# A minibinder against 5-formyltetrahydrofolate cyclo-ligase

The binder covers a surface of *Sphingomonas* 5-formyltetrahydrofolate cyclo-ligase built mostly from loops, with contributions from strands and helices, including a helix near the N-terminus. The surface mixes aliphatic, aromatic and charged side chains.

Target sequence: MTDKHALRLRLRAARAAFTPRTMTMPDALRERLVPGLVIAAYVPIGGEVDPAPLLAIARAAGCTIALPHVVDRATPLRFLDAAGTLGNGPFGLRQPAADATELVPDIILTPLVGFDRCGNRLGQGAGHYDRAFADHPAAWRIGLAWSVQEVPGLVPDPWDVPLHAILTELEWITPMPCHASSAGPMPS

Starting binder, 67 residues: MSLYEQLDDGELTFEKDGRTVKFELLLNGIVAVRWEDDPDATPQLASADDFADAEELFDAAREARGI

This is the structural model for those sequences.
């Protein structure tokens, strides 16, 4: 079992045990919301932060919501318009139909297993969001997490792309990268 | 042993009742279920958080496919 595997198990357990709390829209994010802005979100699974309250505010501001469409480990994520009917598979997984309109995100709300104050993210290990960040370097990368998912330090792989910000139930974190990164500069 | 422990951050080949399936961990705890006897079919997609272990996921996926 790798160090990251054991860490994921611990953090998933902490996330699952955490009682969900209200996420408050930070002023920094609210100020960016304009009509026509595309926000890639996600359908929360298990103990993940539910972005729905943030998305309600974004929709009221005229933003367009996209959701990831996953096929398999090797296929890059597509971000598809969430306006249509979501699929309802036999295990309850919901995502847009494959023929929904593909959108280019301006903001990517990102679920995660763990994070650090340097903006590093511990995901599920499949690399989907790291590839999506590389494919959309102009997008503002925001992690949504519970405070219990913070760790003191993660060691990024060379291809990892750090988050621009992390929102928890307690705070809005704007980290400075602690390691050299292949990602482009933070949009401002 | 939980499903996440059995997957070891990647994939797991599981066999029961003469049938073999591969479980592949994707984003956000999503697991792709691929049956060995139909490897080109669109995989079933499930949340790992909904299942205690590989056997429970196997049984549910088998039932959903009617096999």
């Amino acid at each position: 079992m790798t160090d990251k595997h054991a860490l994921r198990l611990r953090l998933r357990a902490a996330r699952a045990a955490f009682t969900p709390r209200t996420m408050t829209m930070p002023d920094a994010l609210r100020e960016r919301l304009v009509p026509g802005l595309v926000i890639a979100a996600y359908v929360p699974i298990g103990g993940e932060v539910d972005p729905a309250p943030l998305l309600a505010i974004a929709r009221a501001a005229g933003c367009t919501i996209a959701l990831p469409h996953v096929v398999d480990r090797a296929t890059p994520l597509r971000f598809l318009d969430a306006a249509g009917t979501l699929g309802n598979g036999p295990f309850g997984l919901r995502q847009p139909a494959a023929d929904a309109t593909e959108l280019v995100p301006d903001i990517i709300l990102t679920p995660l297993v763990g994070f650090d104050r340097c903006g590093n993210r511990l995901g599920q290990g499949a690399g989907h969001y790291d590839r999506a960040f590389a494919d959309h370097p102009a997008a503002w990368r925001i992690g949504l997490a519970w405070s219990v998912q913070e760790v003191p330090g993660l060691v990024p792989d060379p291809w990892d792309v750090p988050l621009h910000a992390i929102l928890t139930e307690l705070e809005w974190i704007t980290p400075m990268p602690c390691h050299a990164s292949s990602a482009g500069p933070m949009p401002s | 042993m939980s499903l996440y422990e059995q997957l070891d951050d990647g994939e797991l080949t599981f066999e029961k009742d003469g049938r073999t399936v591969k479980f592949e961990l994707l984003l956000n705890g999503i697991v792709a279920v691929r049956w060995e006897d139909d490897p080109d079919a669109t995989p079933q997609l499930a949340s790992a958080d909904d299942f205690a272990d590989a056997e429970e996921l196997f049984d549910a996926a088998r039932e959903a496919r009617g096999i």

Every effect on binding described here, like every structure, comes from computation and not from experiment. Each round makes one or more replacements in the incumbent, the best design so far. Replacements are always in the binder, and target residues are identified as such.

## The binder's strands and their surroundings

Round 1 makes Leu27→Pro in the binder's second strand. The starting design cannot be placed reliably on the target, so none of its residues, Leu27 included, has known partners. The computed result is essentially unaltered binding, and the starting design remains the incumbent. Pro27 lies against target Val70, Leu77 and His128. Proline lacks a backbone NH and generally suits strands poorly, which may offset the value of this packing.

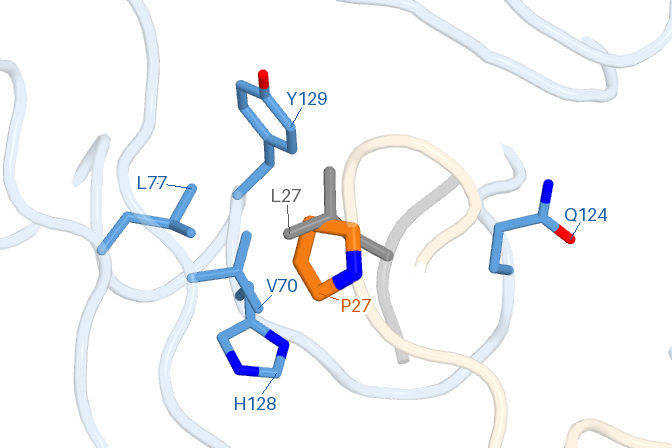
Leu27→Pro near target Val70, Leu77 and His128, with the old side chain in gray, the new one in orange and target residues in blue. In every panel, a dashed line is a polar contact in that particular model; some don't hold up in repeat predictions, and the text doesn't count them.

Round 2 tries Asp49→Trp, exchanging a small acid in a loop for a large aromatic. The mutant is classed as affinity-neutral in the prediction and is set aside. Its position on the target is still uncertain, so there are no contacts to interpret.

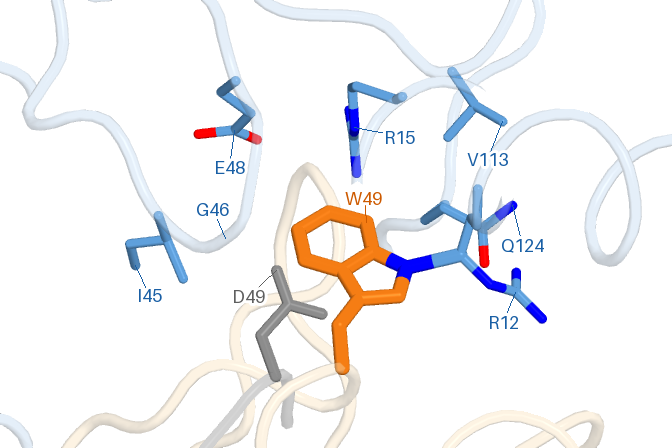
Asp49→Trp, shown with target Arg12, Arg15, Ile45 and Glu48.

Round 3 evaluates Tyr4→Phe, which removes a hydroxyl from the first helix. This binder is predicted to bind about as strongly as the incumbent, so Tyr4 stays. Phe4 rests on target Arg12. Either ring can lie along an arginine side chain, which may be why the hydroxyl matters little.

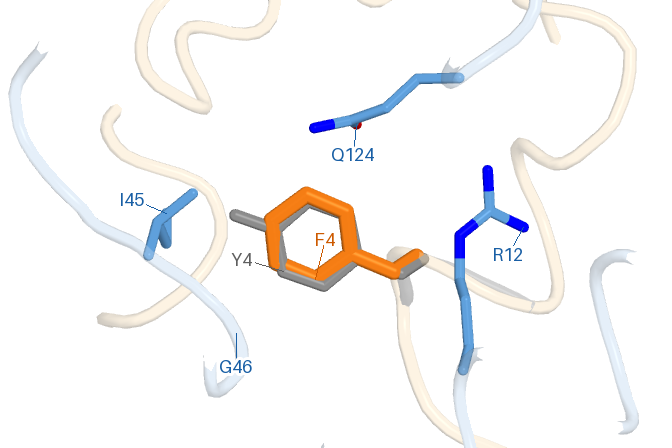
Tyr4→Phe with target Arg12, Ile45 and Gln124, the old binder overlaid on the new pose.

Round 4 combines Glu24→Phe and Leu26→Ala in the second strand. Carrying both, the modelled complex appears less stable than the incumbent's, and the pair is dropped. No dependable binding arrangement emerges. One replacement removes a charge and the other trims a hydrophobic side chain, but their effects cannot be separated.

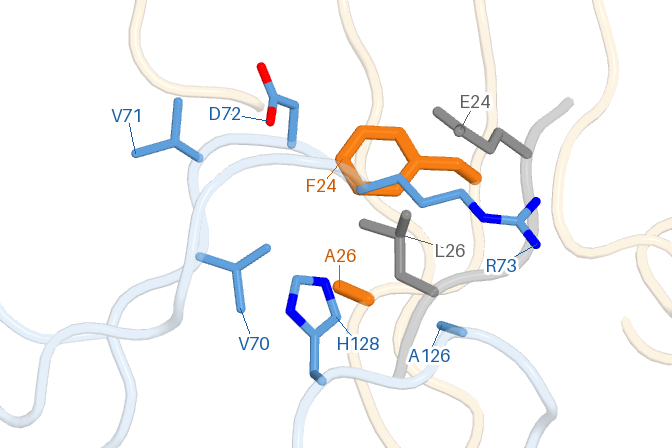
Glu24→Phe and Leu26→Ala, shown with target Val70, Asp72, Arg73 and His128.

In round 5 the binder is changed by Leu45→Phe in the fourth strand. No net effect on binding is predicted, and Leu45 stays. Phe45 touches target Leu93, and its backbone hydrogen-bonds to the backbone of target Phe91. That bond does not call for an aromatic side chain, and the ring seems to offer no advantage.

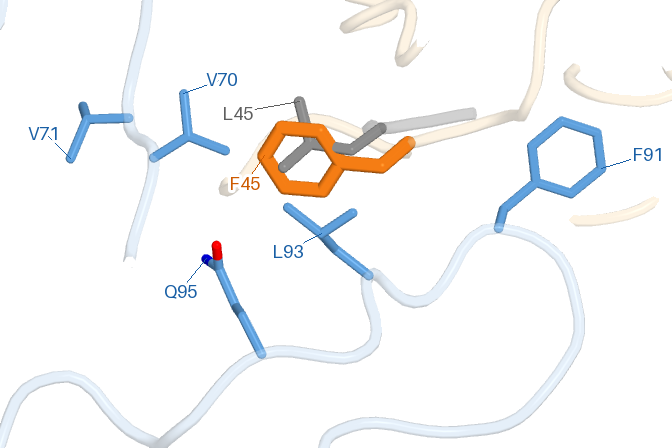
Leu45→Phe among target Val70, Val71, Phe91 and Leu93.

Round 6 looks at Leu45→Phe together with Ala60→Leu in the second helix. The predicted call is reduced binding, and neither is kept. The variant has no reliable placement to explain the loss. Since Phe45 alone is neutral in the same background, suspicion falls on the bulkier Leu60, by itself or in combination.

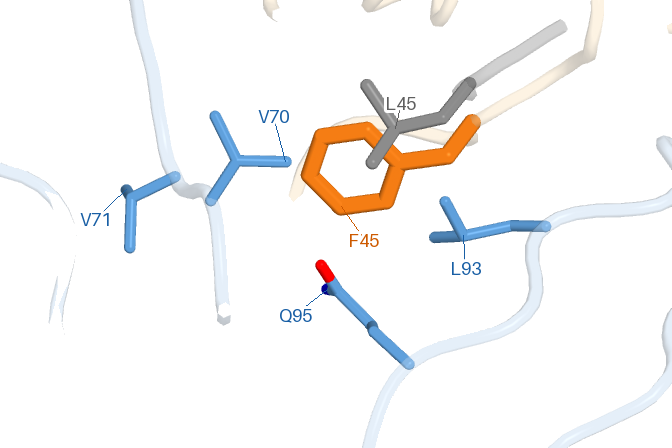
Leu45→Phe in the double variant, with target Val70, Val71, Leu93 and Gln95.

Round 7 pairs Ser47→Ile in the fourth strand with Ala64→Ile in the second helix, enlarging two small residues. Binding is computed to be tighter, and this variant becomes the incumbent. Ile47 meets target Ile45, while Ile64 sits against target Pro90 and Phe91. Hydrophobic contact with separate target loops plausibly helps settle the binder in one orientation, though neither replacement can be credited individually.

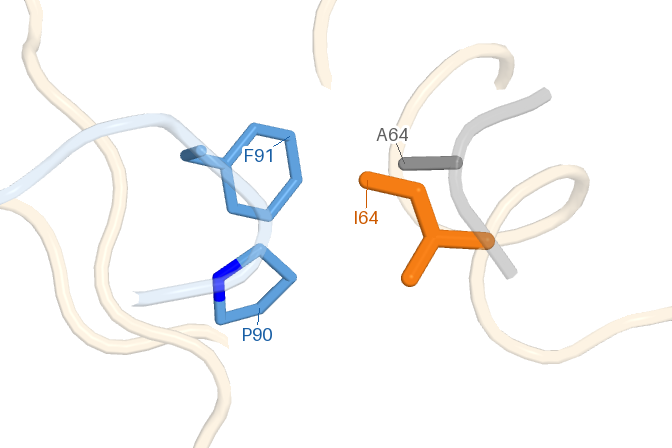
Ala64→Ile beside target Pro90 and Phe91.

## The region around target Val70 and Glu48

Round 8 makes Leu27→Ile. In the incumbent, Leu27 contacts target Val70, Leu77, His128 and Tyr129. The prediction classes the mutant as affinity-enhancing, and it is carried forward. Ile27 keeps those partners and adds target Pro68, while the neighbouring binder residue Asn28 gains contact with target Ile45.

Leucine and isoleucine are the same size, so shape is the likely explanation. Branching closer to the backbone suits a strand and appears to fit this largely nonpolar patch more fully. Proline, tried in the starting background, reaches only part of the same patch.

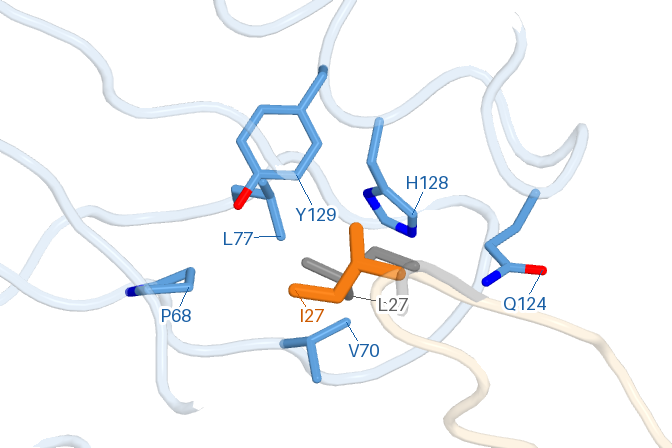
Leu27→Ile among target Pro68, Val70, Leu77, His128 and Tyr129.

Round 9 evaluates Asn28→Asp with Leu45→Phe. Asn28, in a loop, touches target Ile45 and Glu48 and hydrogen-bonds to the latter; binder Leu45 rests on target Val70 and Leu93. This binder is expected to bind more weakly than the incumbent and is discarded.

Asp28 contacts target Glu48 and Pro111, but the hydrogen bond is gone and its negative charge sits close to that of Glu48. Phe45 adds target Val71, and binder Asp9 gains contacts with target His5 and Arg8. Repulsion between the acids is a plausible cause of the loss, although the round does not isolate it.

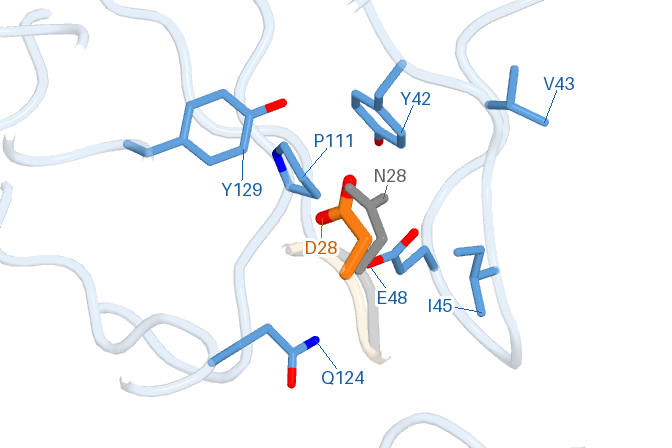
Asn28→Asp, shown with target Tyr42, Ile45, Glu48 and Pro111.

Round 10 tries Asn28→Gln, again starting from an asparagine that contacts target Ile45 and bonds to target Glu48. With this replacement the modelled complex appears more stable, and the variant takes over as incumbent. Gln28 retains those interactions, reaches target Tyr42 and Pro111, and hydrogen-bonds to the backbone of target Val43. Elsewhere, binder Glu24 gains a hydrogen bond to the backbone of target Arg73. The extra methylene probably lets a neutral amide reach partners that asparagine is too short to engage.

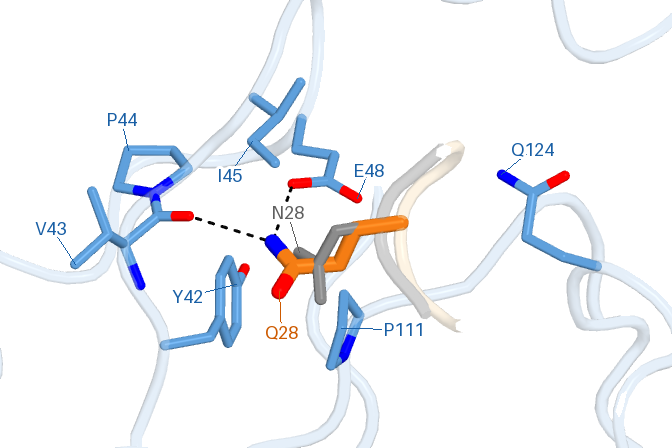
Asn28→Gln, shown with target Tyr42, Val43, Ile45, Glu48 and Pro111.

In round 11 the change is Ile30→Tyr in the third strand, where isoleucine touches target Ile45, Val70 and Leu93. The predicted consequence is impaired binding, so Ile30 stays. Tyr30 keeps target Ile45 and Leu93 but loses Val70, and binder Gln44 comes away from target Phe91. New contacts from binder Asp9 to the backbone of target His5, and from binder Ala32 to target Asp72, do not compensate. The long, flat tyrosine may fit this aliphatic cluster poorly and nudge the binder aside.

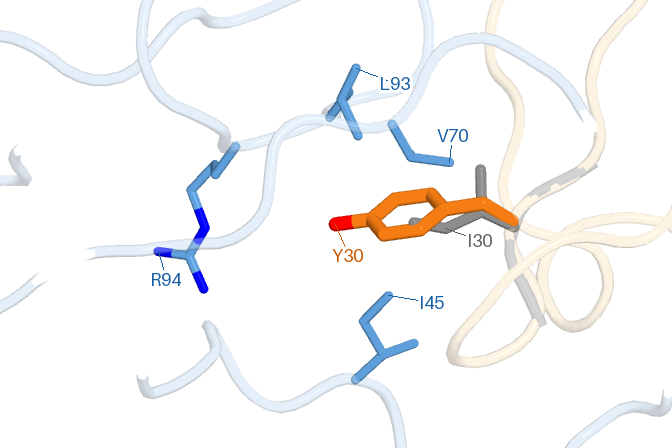
Ile30→Tyr among target Ile45, Val70 and Leu93.

## The target's N-terminal helix and the Phe91 and Glu48 loops

Round 12 looks at Asp8→Pro and Ala46→Pro. Asp8, in a loop, touches and hydrogen-bonds to target His5, while Ala46 in the fourth strand lies against target Phe91. The prediction is sharply reduced binding, and the incumbent stands. The variant can no longer be placed with confidence. Proline at 8 removes a hydrogen-bonding side chain and proline at 46 may distort the strand; either or both could be responsible.

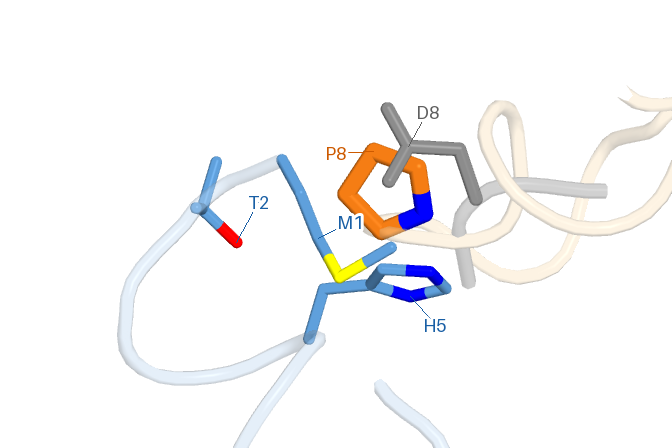
Asp8→Pro with target Met1, Thr2 and His5, the variant overlaid on the earlier design's pose.

Round 13 makes Gln44→Glu at a fourth-strand position that touches target Phe91. Computed binding is about the same, and Gln44 is retained. Glu44 contacts target Pro90 as well as Phe91. The two side chains have nearly the same shape, which seems to count for more here than charge.

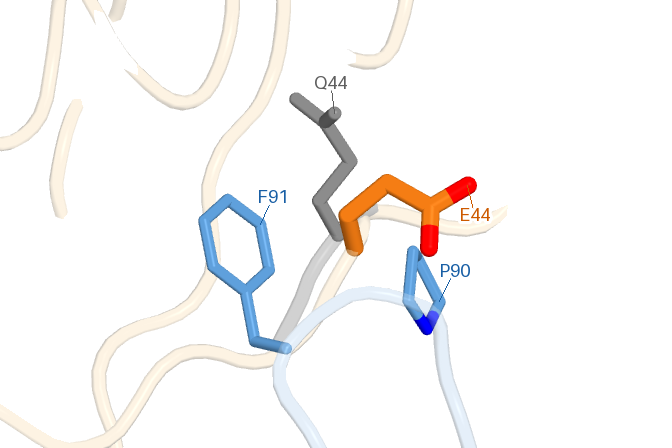
Gln44→Glu beside target Pro90 and Phe91.

Round 14 combines Gln28→Asn with Leu45→Phe. Gln28 contacts target Tyr42, Ile45, Glu48 and Pro111 and hydrogen-bonds to Glu48 and the Val43 backbone; binder Leu45 touches target Val70 and Leu93. The predicted classification is strongly affinity-reducing, and the pair is rejected.

Asn28 gives up target Tyr42, Pro111 and the Val43 bond, and Phe45 trades target Val70 for Val71. Binder Glu24 loses its bond to the backbone of target Arg73, while binder Leu25 and Pro43 part from target Gln124 and Val71, respectively. Undoing round 10 probably explains some of the drop, and Phe45 may add to it in this background.

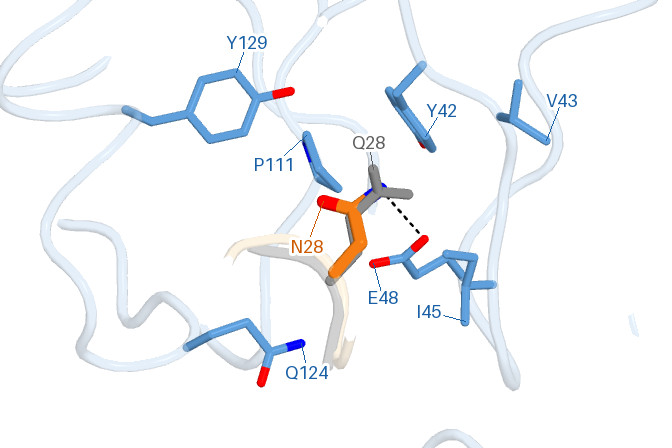
Gln28→Asn, shown with target Tyr42, Val43, Ile45, Glu48 and Pro111.

Round 15 evaluates Gln28→Met, exchanging the amide that bonds to target Val43 and Glu48 for a nonpolar side chain of similar length. This binder is predicted to bind far more weakly than the incumbent, so Gln28 stays. Met28 packs against the same target residues as glutamine but makes no hydrogen bonds to them. The bond from binder Glu24 to target Arg73 and the contact from binder Pro43 to target Val71 also disappear.

Position 28 therefore seems to need both reach and a hydrogen-bond donor. Methionine offers only the reach, asparagine only the donor, and aspartate neither.

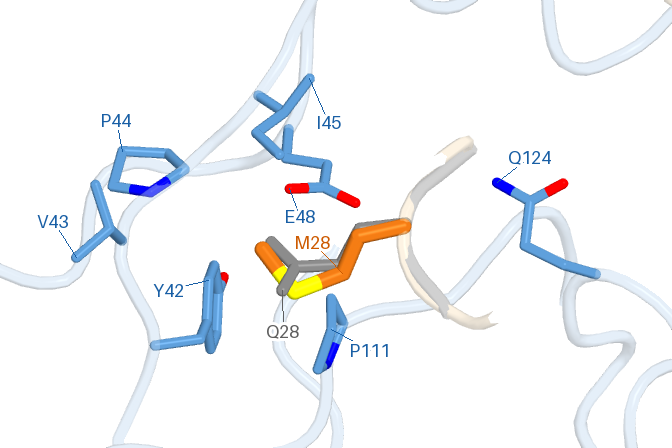
Gln28→Met, shown with target Tyr42, Val43, Ile45, Glu48 and Pro111.

Round 16 pairs Asp9→Glu with Ala46→Lys. Asp9, in a loop, hydrogen-bonds to target His5 and forms salt bridges with target Arg8 and Arg12; Ala46 touches target Phe91. Carrying both replacements, the modelled complex appears less stable, and neither is adopted.

Glu9 only grazes target Arg73, and Lys46 finds no lasting partner. Binder Gln44, Phe51 and Leu57 all lose target Phe91, while binder Glu11 gains a salt bridge with target Arg73 and binder Ala32 meets target Asp72. The binder appears to shift, loosening its hold on both the helix and the Phe91 loop, but the round cannot show which replacement drives this.

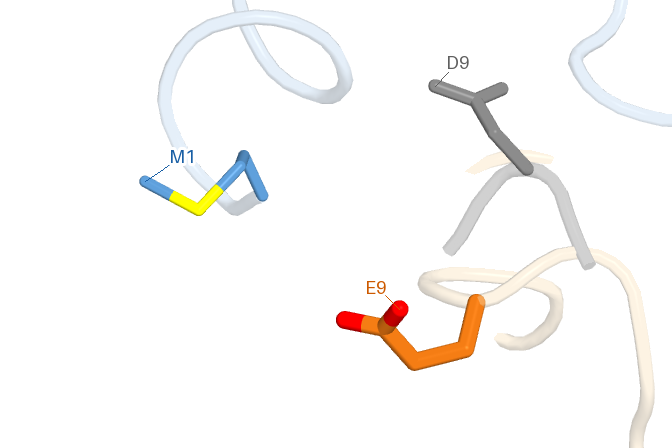
Asp9→Glu with target Met1, the old binder overlaid on the new pose.

In round 17 the binder is changed by Ala46→Val, enlarging the side chain that faces target Phe91. Impaired binding is predicted to follow, and Ala46 stays. Val46 still touches target Phe91, but binder Leu57 no longer does. Binder Asp9 gains hydrogen bonds with target His5 and Arg73, without making up the difference. The added bulk may keep the target's ring from settling among its other binder partners.

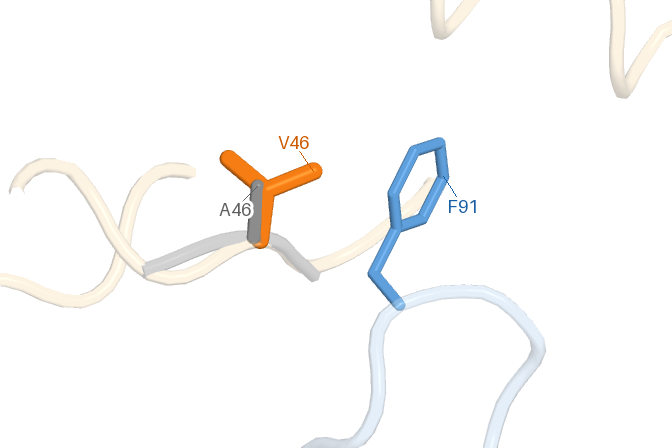
Ala46→Val beside target Phe91.

## The interface as a whole

The best design is the incumbent from round 10, carrying Leu27→Ile, Asn28→Gln, Ser47→Ile and Ala64→Ile. It is predicted to bind far better than the start, and its interface is modelled with confidence.

Final binder: MSLYEQLDDGELTFEKDGRTVKFELLIQGIVAVRWEDDPDATPQLAIADDFADAEELFDAAREIRGI

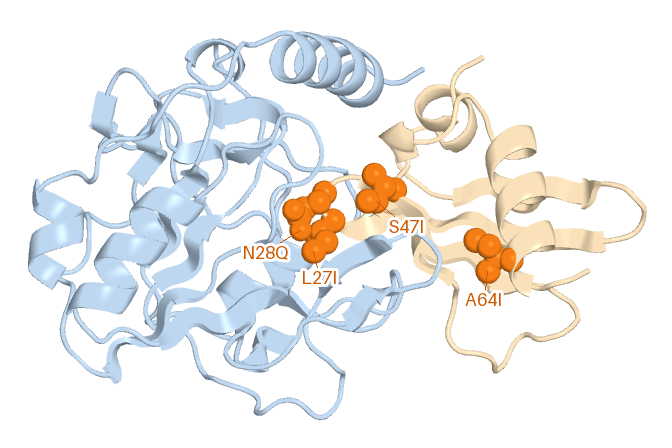
The final complex, with the target in pale blue, the binder in pale orange and side chains that differ from the start as orange spheres.

The predictions favor branched aliphatic side chains on the target's nonpolar patches. Binder Ile27 fits among target Pro68, Val70, Leu77, His128 and Tyr129, and binder Ile30 spans target Ile45, Val70 and Leu93. Binder Ile47 and Ile64, favored as a pair, cover target Ile45 and the Pro90–Phe91 loop. At binder position 28 the preference is glutamine, a neutral amide long enough to bond with both target Glu48 and the Val43 backbone.

Around target Phe91, the models favor a small alanine at binder position 46, apparently leaving room for binder Phe51, Leu57, Ala61 and Ile64 to share the ring. Binder Asp8 and Asp9 complement the target helix bearing His5, Arg8 and Arg12 and look worth keeping, though neither is tested alone. Binder position 44 accepts either glutamine or glutamate.

The predictions argue against shortening Gln28 or making it nonpolar, against tyrosine at 30, and against extra bulk at 46. With less certainty, because the evidence comes from paired replacements, they also discourage an acid beside target Glu48 and prolines at binder positions 8 and 46. Phenylalanine at binder position 45 appears in no variant with improved predicted binding, so leucine remains the favored choice there.